Substitutions in a minibinder against a CBS domain-containing protein

The target is a CBS domain-containing protein from Myxococcota: MRRLEKTIREIGWTHAVPRLEVGDRVAEAFDAMSREVHDCVLVMRGAELAGIFTSRDFLNRVAALRADPAVVVLGDVMTPAPRTLRPRDPVAFAINWMAIEGFRNVPIVDDDGAVLGVLTVWDVMRHVEDIFDEIDATPRPTPPGGDTSSIISMVDLGGGS

The starting design is a minibinder of 82 residues: GLSLDEMVRAHYENDVARASEAKARLRRGIARRRRLLAEHGDELSEAERRRAESFIRRAQRLIPALEEELRQMRARFFPELQ

Co-folded model of the target and the binder:
Amino acid sequence: MRRLEKTIREIGWTHAVPRLEVGDRVAEAFDAMSREVHDCVLVMRGAELAGIFTSRDFLNRVAALRADPAVVVLGDVMTPAPRTLRPRDPVAFAINWMAIEGFRNVPIVDDDGAVLGVLTVWDVMRHVEDIFDEIDATPRPTPPGGDTSSIISMVDLGGGS
Amino acid sequence: GLSLDEMVRAHYENDVARASEAKARLRRGIARRRRLLAEHGDELSEAERRRAESFIRRAQRLIPALEEELRQMRARFFPELQ
Repeated sequence: MRRLEKTIREIGWTHAVPRLEVGDRVAEAFDAMSREVHDCVLVMRGAELAGIFTSRDFLNRVAALRADPAVVVLGDVMTPAPRTLRPRDPVAFAINWMAIEGFRNVPIVDDDGAVLGVLTVWDVMRHVEDIFDEIDATPRPTPPGGDTSSIISMVDLGGGS
Repeated sequence: GLSLDEMVRAHYENDVARASEAKARLRRGIARRRRLLAEHGDELSEAERRRAESFIRRAQRLIPALEEELRQMRARFFPELQ
């Protein structure tokens, strides 16, 4: 019936995303991402989630500017105060943000706000058959012509937006 | 450690690998649905047929979009390879 029925818990998320501190350097984030091929790190201020630093943040805010990763502080180039979702939230909320805002990574938190991990665009793509079938099970108008620069922009955002 | 250029190349190579996995999954989904339509099409409801055809259309559009994102990254950070 509704396109929002599949939850984040049902498809799963990436649990072991590296956690670093706002005062750490970009070089440390890159090392952490490379060890297990992560697209991002979570940037913490103690127990609190302060931000997320992604491969796109690295490319746009460090590499494109030829900044030195050994001296650039994560807090200065991260995406601060990211929007979060919970395991019981519909995956469609994440897809909508990925398509409209260009996000590839959405932090997942528990009911107390503690970070559980990150739902990535690649986690979504791993379930693309189920997601596409669910979208088409609920007929809706053809979406307006969209920006094709985002991988997820090809997913129907329908009238539910 | 790694130079900035080596770090950029590592990110690009990771994106290539992930896009390759996504494309393979999309291609398998296309093949499965083409087989379903060809071998069992008379047994499908109109809605089931439309869902299979819609999946094929979406997947066929998404594959070149994945490739285009990699091309844009390559052009931006590795212009000597153009």

The binder lays two helices across a largely helical site. At one end, target residues Phe30, Met33, Phe58 and Leu59 form a hydrophobic patch. In the middle, the target presents charged Asp39 and Arg104 near Trp122 and Met125. At the other end, its Phe132 lies among acidic Glu129, Asp133 and Asp136.

All structures and binding outcomes here are computational estimates, and none has been measured. Each mutant is made from, and compared with, the best design so far, called the template.

We begin with Arg58→Glu in the binder's second helix, where the arginine rests against target Phe132 and forms a salt bridge with Asp136. Following this substitution, the binder is predicted to bind about as strongly as before. Glu58 touches target Ile152 instead, and binder Ser54 loses its hydrogen bond to Asp136, suggesting that these links to Asp136 are dispensable. The template is unchanged.

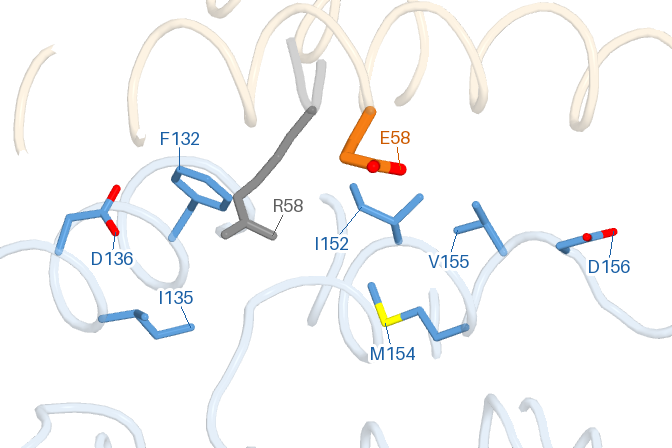
Arg58→Glu near target Phe132, Asp136 and Ile152, with the old side chain gray, the new one orange and target residues blue. Each close-up shows one of several predicted models, with close polar atoms joined by dashes; some don't hold up in repeat predictions, and the text doesn't count them.

Arg51→Met replaces a second-helix residue that lies against target Asp136. Placed in the template, it leaves predicted binding about where it was and is not kept. Methionine meets target Asp133 and Ala137, so a positive charge seems unnecessary here despite the acidic surroundings.

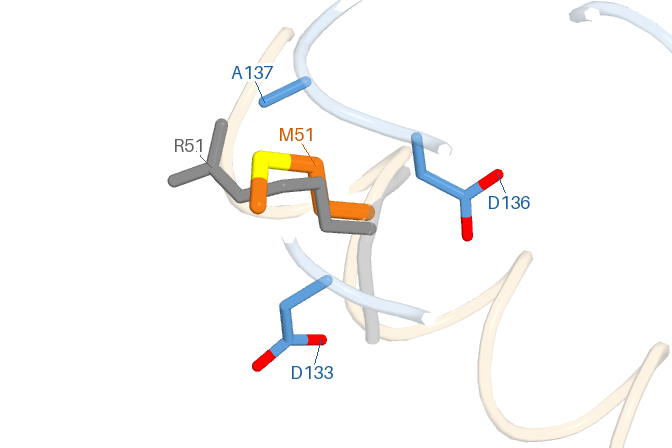
Arg51→Met with target Asp133, Asp136 and Ala137.

Binder Asp5, early in the first helix, forms a salt bridge with target Arg66. If you make Asp5→Gln, modelled binding stays roughly put. Glutamine finds no lasting partner, so the bridge probably contributes little, as is common when water competes for charged groups. The template keeps Asp5.

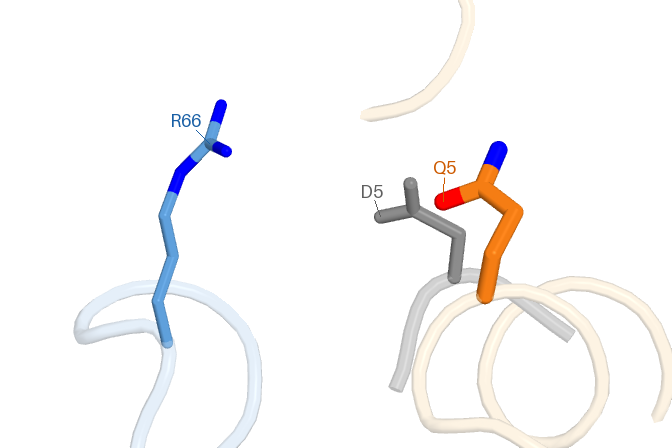
Asp5→Gln with target Arg66.

Ala19→Val enlarges a first-helix residue that only grazes target Trp122. The expected effect on affinity is beneficial, and this mutant becomes the template. Valine settles against the tryptophan, and its extra methyl groups plausibly bury more of the ring. Elsewhere, binder Arg58 gains a hydrogen bond to target Thr148, and binder Leu66 reaches target Val155.

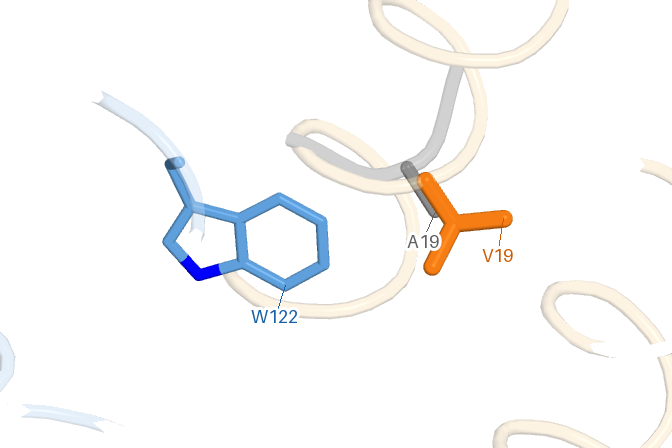
Ala19→Val with target Trp122.

Leu66→Lys alters that second-helix leucine, which now contacts target Trp122 and Val155. The substitution compromises predicted affinity, so Leu66 stays. Lysine makes no stable contact, probably because its charged tip prefers water to these nonpolar neighbors.

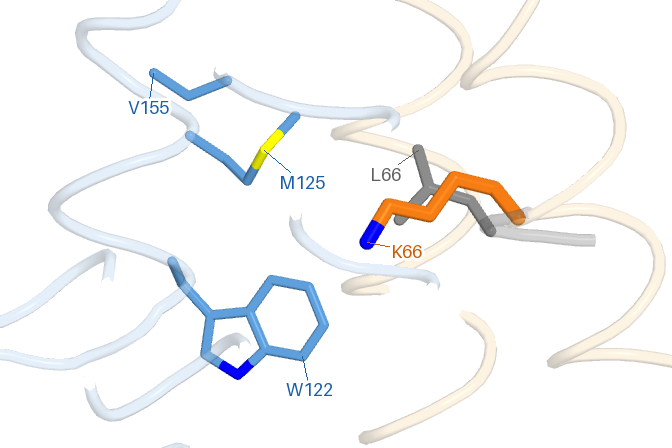
Leu66→Lys with target Trp122, Met125 and Val155.

Leu4→Met changes a first-helix residue nestled among target Phe58, Ala63, Arg66 and Pro69. It yields a binder predicted to grip less firmly than the template, and is dropped. Methionine keeps these neighbors except Arg66. Branched leucine may fill the space better than a flexible chain, although distant contacts also change.

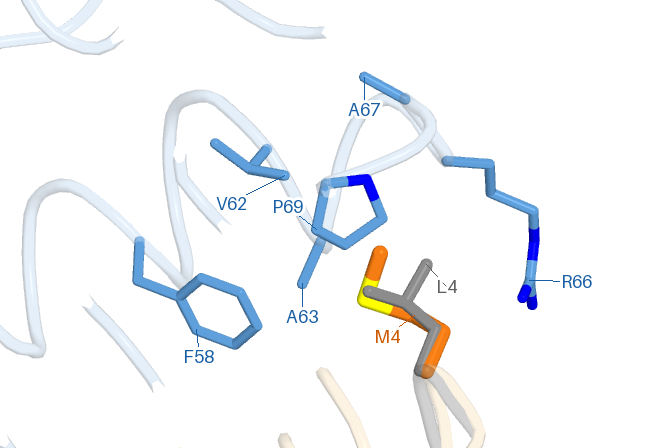
Leu4→Met with target Phe58, Ala63, Arg66 and Pro69.

Leu62→Glu puts an acid in the second helix where leucine touches target Met125, Ile152 and Val155. After this substitution, computed binding is about as strong as before. Glutamate contacts target Phe132, Ser150 and Ile151 and hydrogen-bonds to the backbone of Ile151 and Ile152, which may offset the lost packing. The template retains leucine.

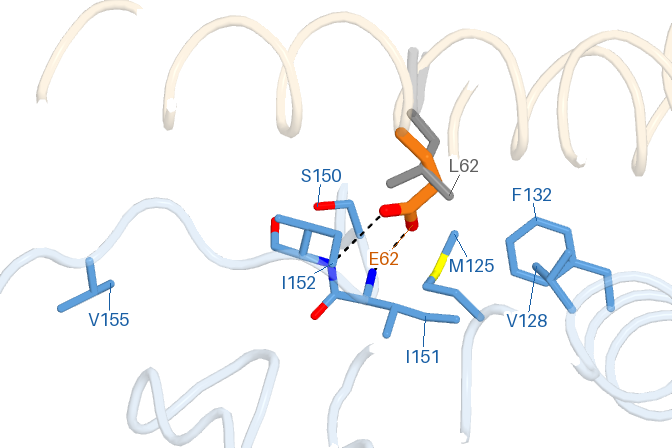
Leu62→Glu with target Met125, Phe132, Ile151 and Ile152.

Arg25→Glu reverses the charge of a first-helix residue lying against target Arg126. Introduced into the template, it shifts predicted binding very unfavorably and is rejected. Glu25 sits close to target Glu129, and repulsion between the acids is a likely cause.

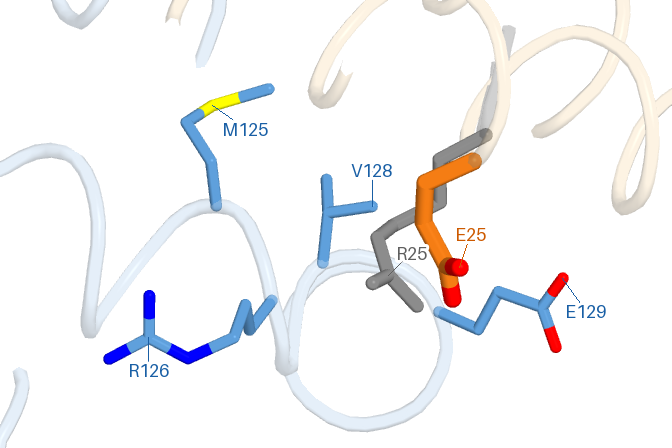
Arg25→Glu with target Arg126 and Glu129.

Binder Phe55, in the second helix, presses against target Glu129 and Phe132. If you make Phe55→Arg, modelled binding goes down. The binder shifts, with Arg55 forming a salt bridge to target Glu5 and a hydrogen bond to the backbone of target Leu4. Meanwhile, binder His11 loses its packing against target Phe30, Met33 and Phe58. Phe55, which is retained, may therefore help seat the whole binder.

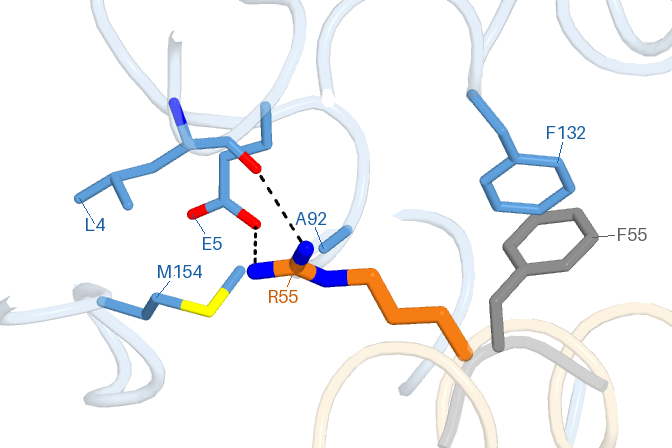
Phe55→Arg with target Leu4, Glu5 and Phe132, the old binder superimposed on the new pose.

Gly29→Val adds a side chain where the first helix just brushes target Glu129. Essentially no effect on affinity is expected, and glycine stays. Valine contacts target Val128 and Glu129, but the binder moves, and its His11 loses touch with target Phe30 and Met33. Gains at one end may cancel losses at the other.

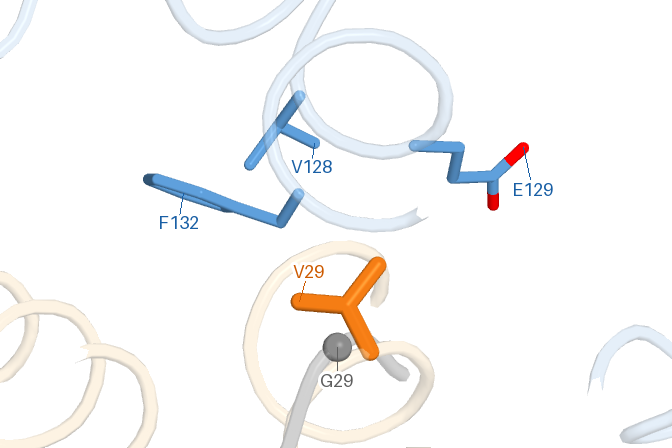
Gly29→Val with target Val128, Glu129 and Phe132, the old binder superimposed on the new pose.

Arg25→Leu returns to the binder arginine beside target Arg126. This substitution spares predicted affinity, and the template stands. Leucine preserves the Arg126 contact without any charge. Read alongside Arg25→Glu, this suggests that the earlier penalty comes from adding a negative charge rather than removing a positive one.

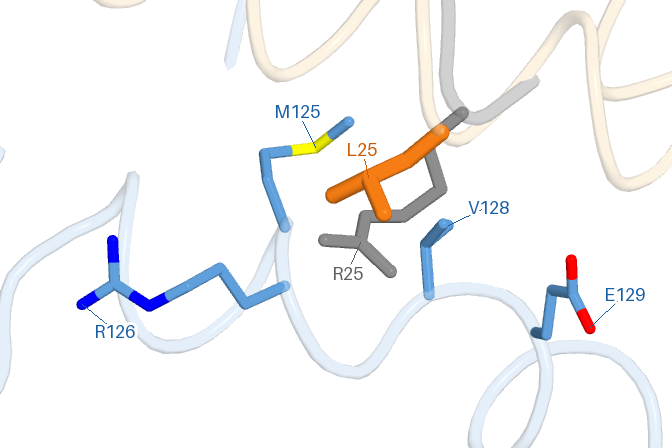
Arg25→Leu with target Arg126 and Glu129.

Arg18→Phe replaces a first-helix arginine that hydrogen-bonds to the backbone of target Val37, pairs with Asp39 and leans on Trp122. The resulting binder is predicted to grip far less firmly, so Arg18 stays. Phenylalanine touches target Val121, Trp122, Met125 and Gly158, but this packing apparently cannot replace the hydrogen bond and salt bridge.

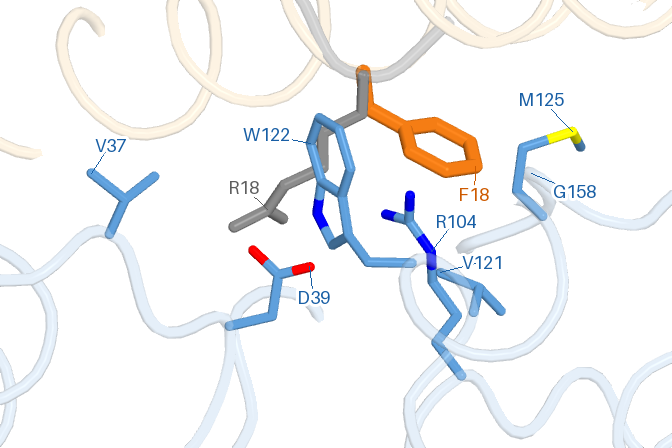
Arg18→Phe with target Val37, Asp39, Trp122 and Met125.

Asp15→Glu lengthens a first-helix acid that forms a salt bridge with target Arg104. Following the substitution, the binder is expected to bind about as strongly as before. Glutamate keeps the bridge, so the pairing seems to tolerate either length. The template keeps aspartate.

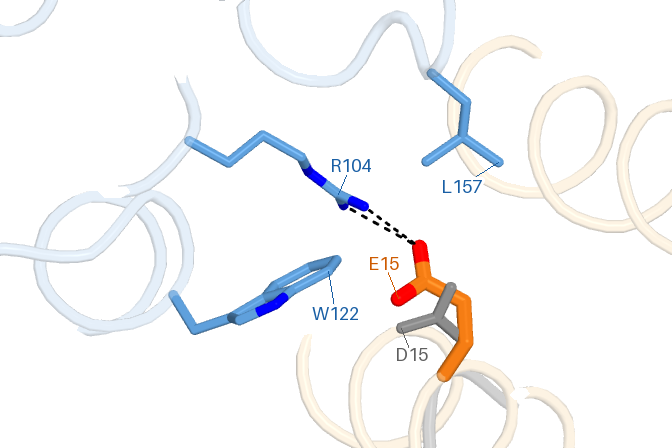
Asp15→Glu with target Arg104 and Trp122.

Arg50→Lys swaps basic residues at a second-helix position that scarcely reaches target Pro139. Placed in the template, it shifts computed binding unfavorably and is discarded. Lysine has no persistent target contact. Distant contacts with target Thr148, Ile152 and Val155 are lost, but the local contacts do not explain the result.

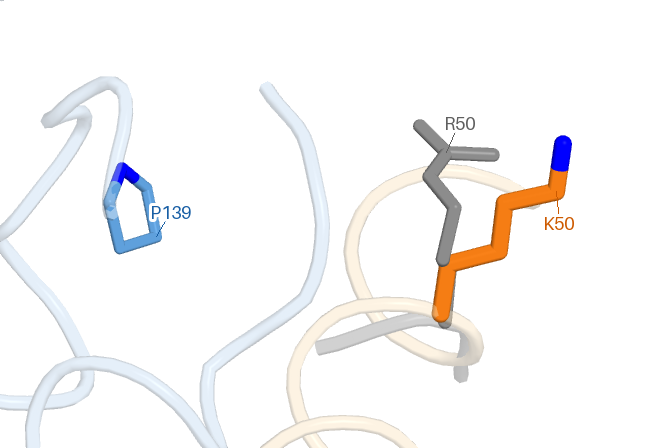
Arg50→Lys with target Pro139.

Binder Arg74, late in the second helix, has no regular partner on the target. If you make Arg74→Phe, predicted binding goes up, and this mutant becomes the template. The ring lies against target Leu59, probably extending coverage of the hydrophobic patch. Other contacts rearrange too, with binder Met73 meeting target Arg104 and binder Leu66 leaving target Trp122.

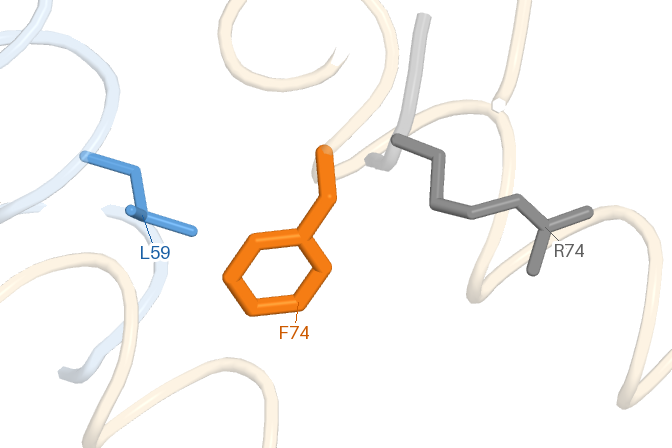
Arg74→Phe with target Leu59, the old binder superimposed on the new pose.

The best design overall carries Ala19→Val and Arg74→Phe: GLSLDEMVRAHYENDVARVSEAKARLRRGIARRRRLLAEHGDELSEAERRRAESFIRRAQRLIPALEEELRQMFARFFPELQ

Its interface is modelled with confidence, and its predicted binding is far better than that of the starting design.

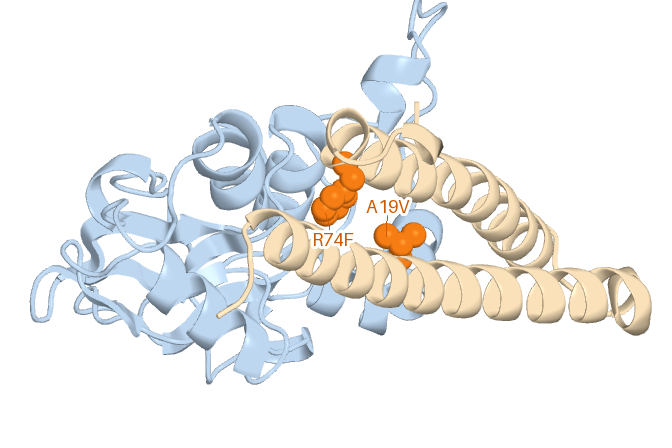
The final complex, with the target pale blue, the binder pale orange and the side chains of binder Val19 and Phe74 as orange spheres.

The predictions favor a binder that covers the target's hydrophobic patch around Phe30, Phe58 and Leu59. Binder Leu4, Met7, Val8, His11, Phe74 and Phe77 do this, with leucine preferred to methionine at position 4 and phenylalanine to arginine at 74. The roles of the others rest on modelled contacts alone.

In the middle, the predictions favor arginine at binder position 18 to engage target Val37 and Asp39, and accept either acid at 15 opposite target Arg104. They prefer valine to alanine at binder position 19 and leucine to lysine at 66, although neither residue keeps a steady target contact in the final model. At the acidic end, they favor binder Phe55 against target Phe132 and allow arginine or leucine at binder position 25.

The changes most worth avoiding in the binder are an acid at position 25 and the exchange of Arg18 for a nonpolar ring. Arginine at 55 and, for unclear reasons, lysine at 50 are also predicted to weaken binding. Positions 5, 29, 51, 58 and 62 each tolerate the substitution tried, without a predicted gain.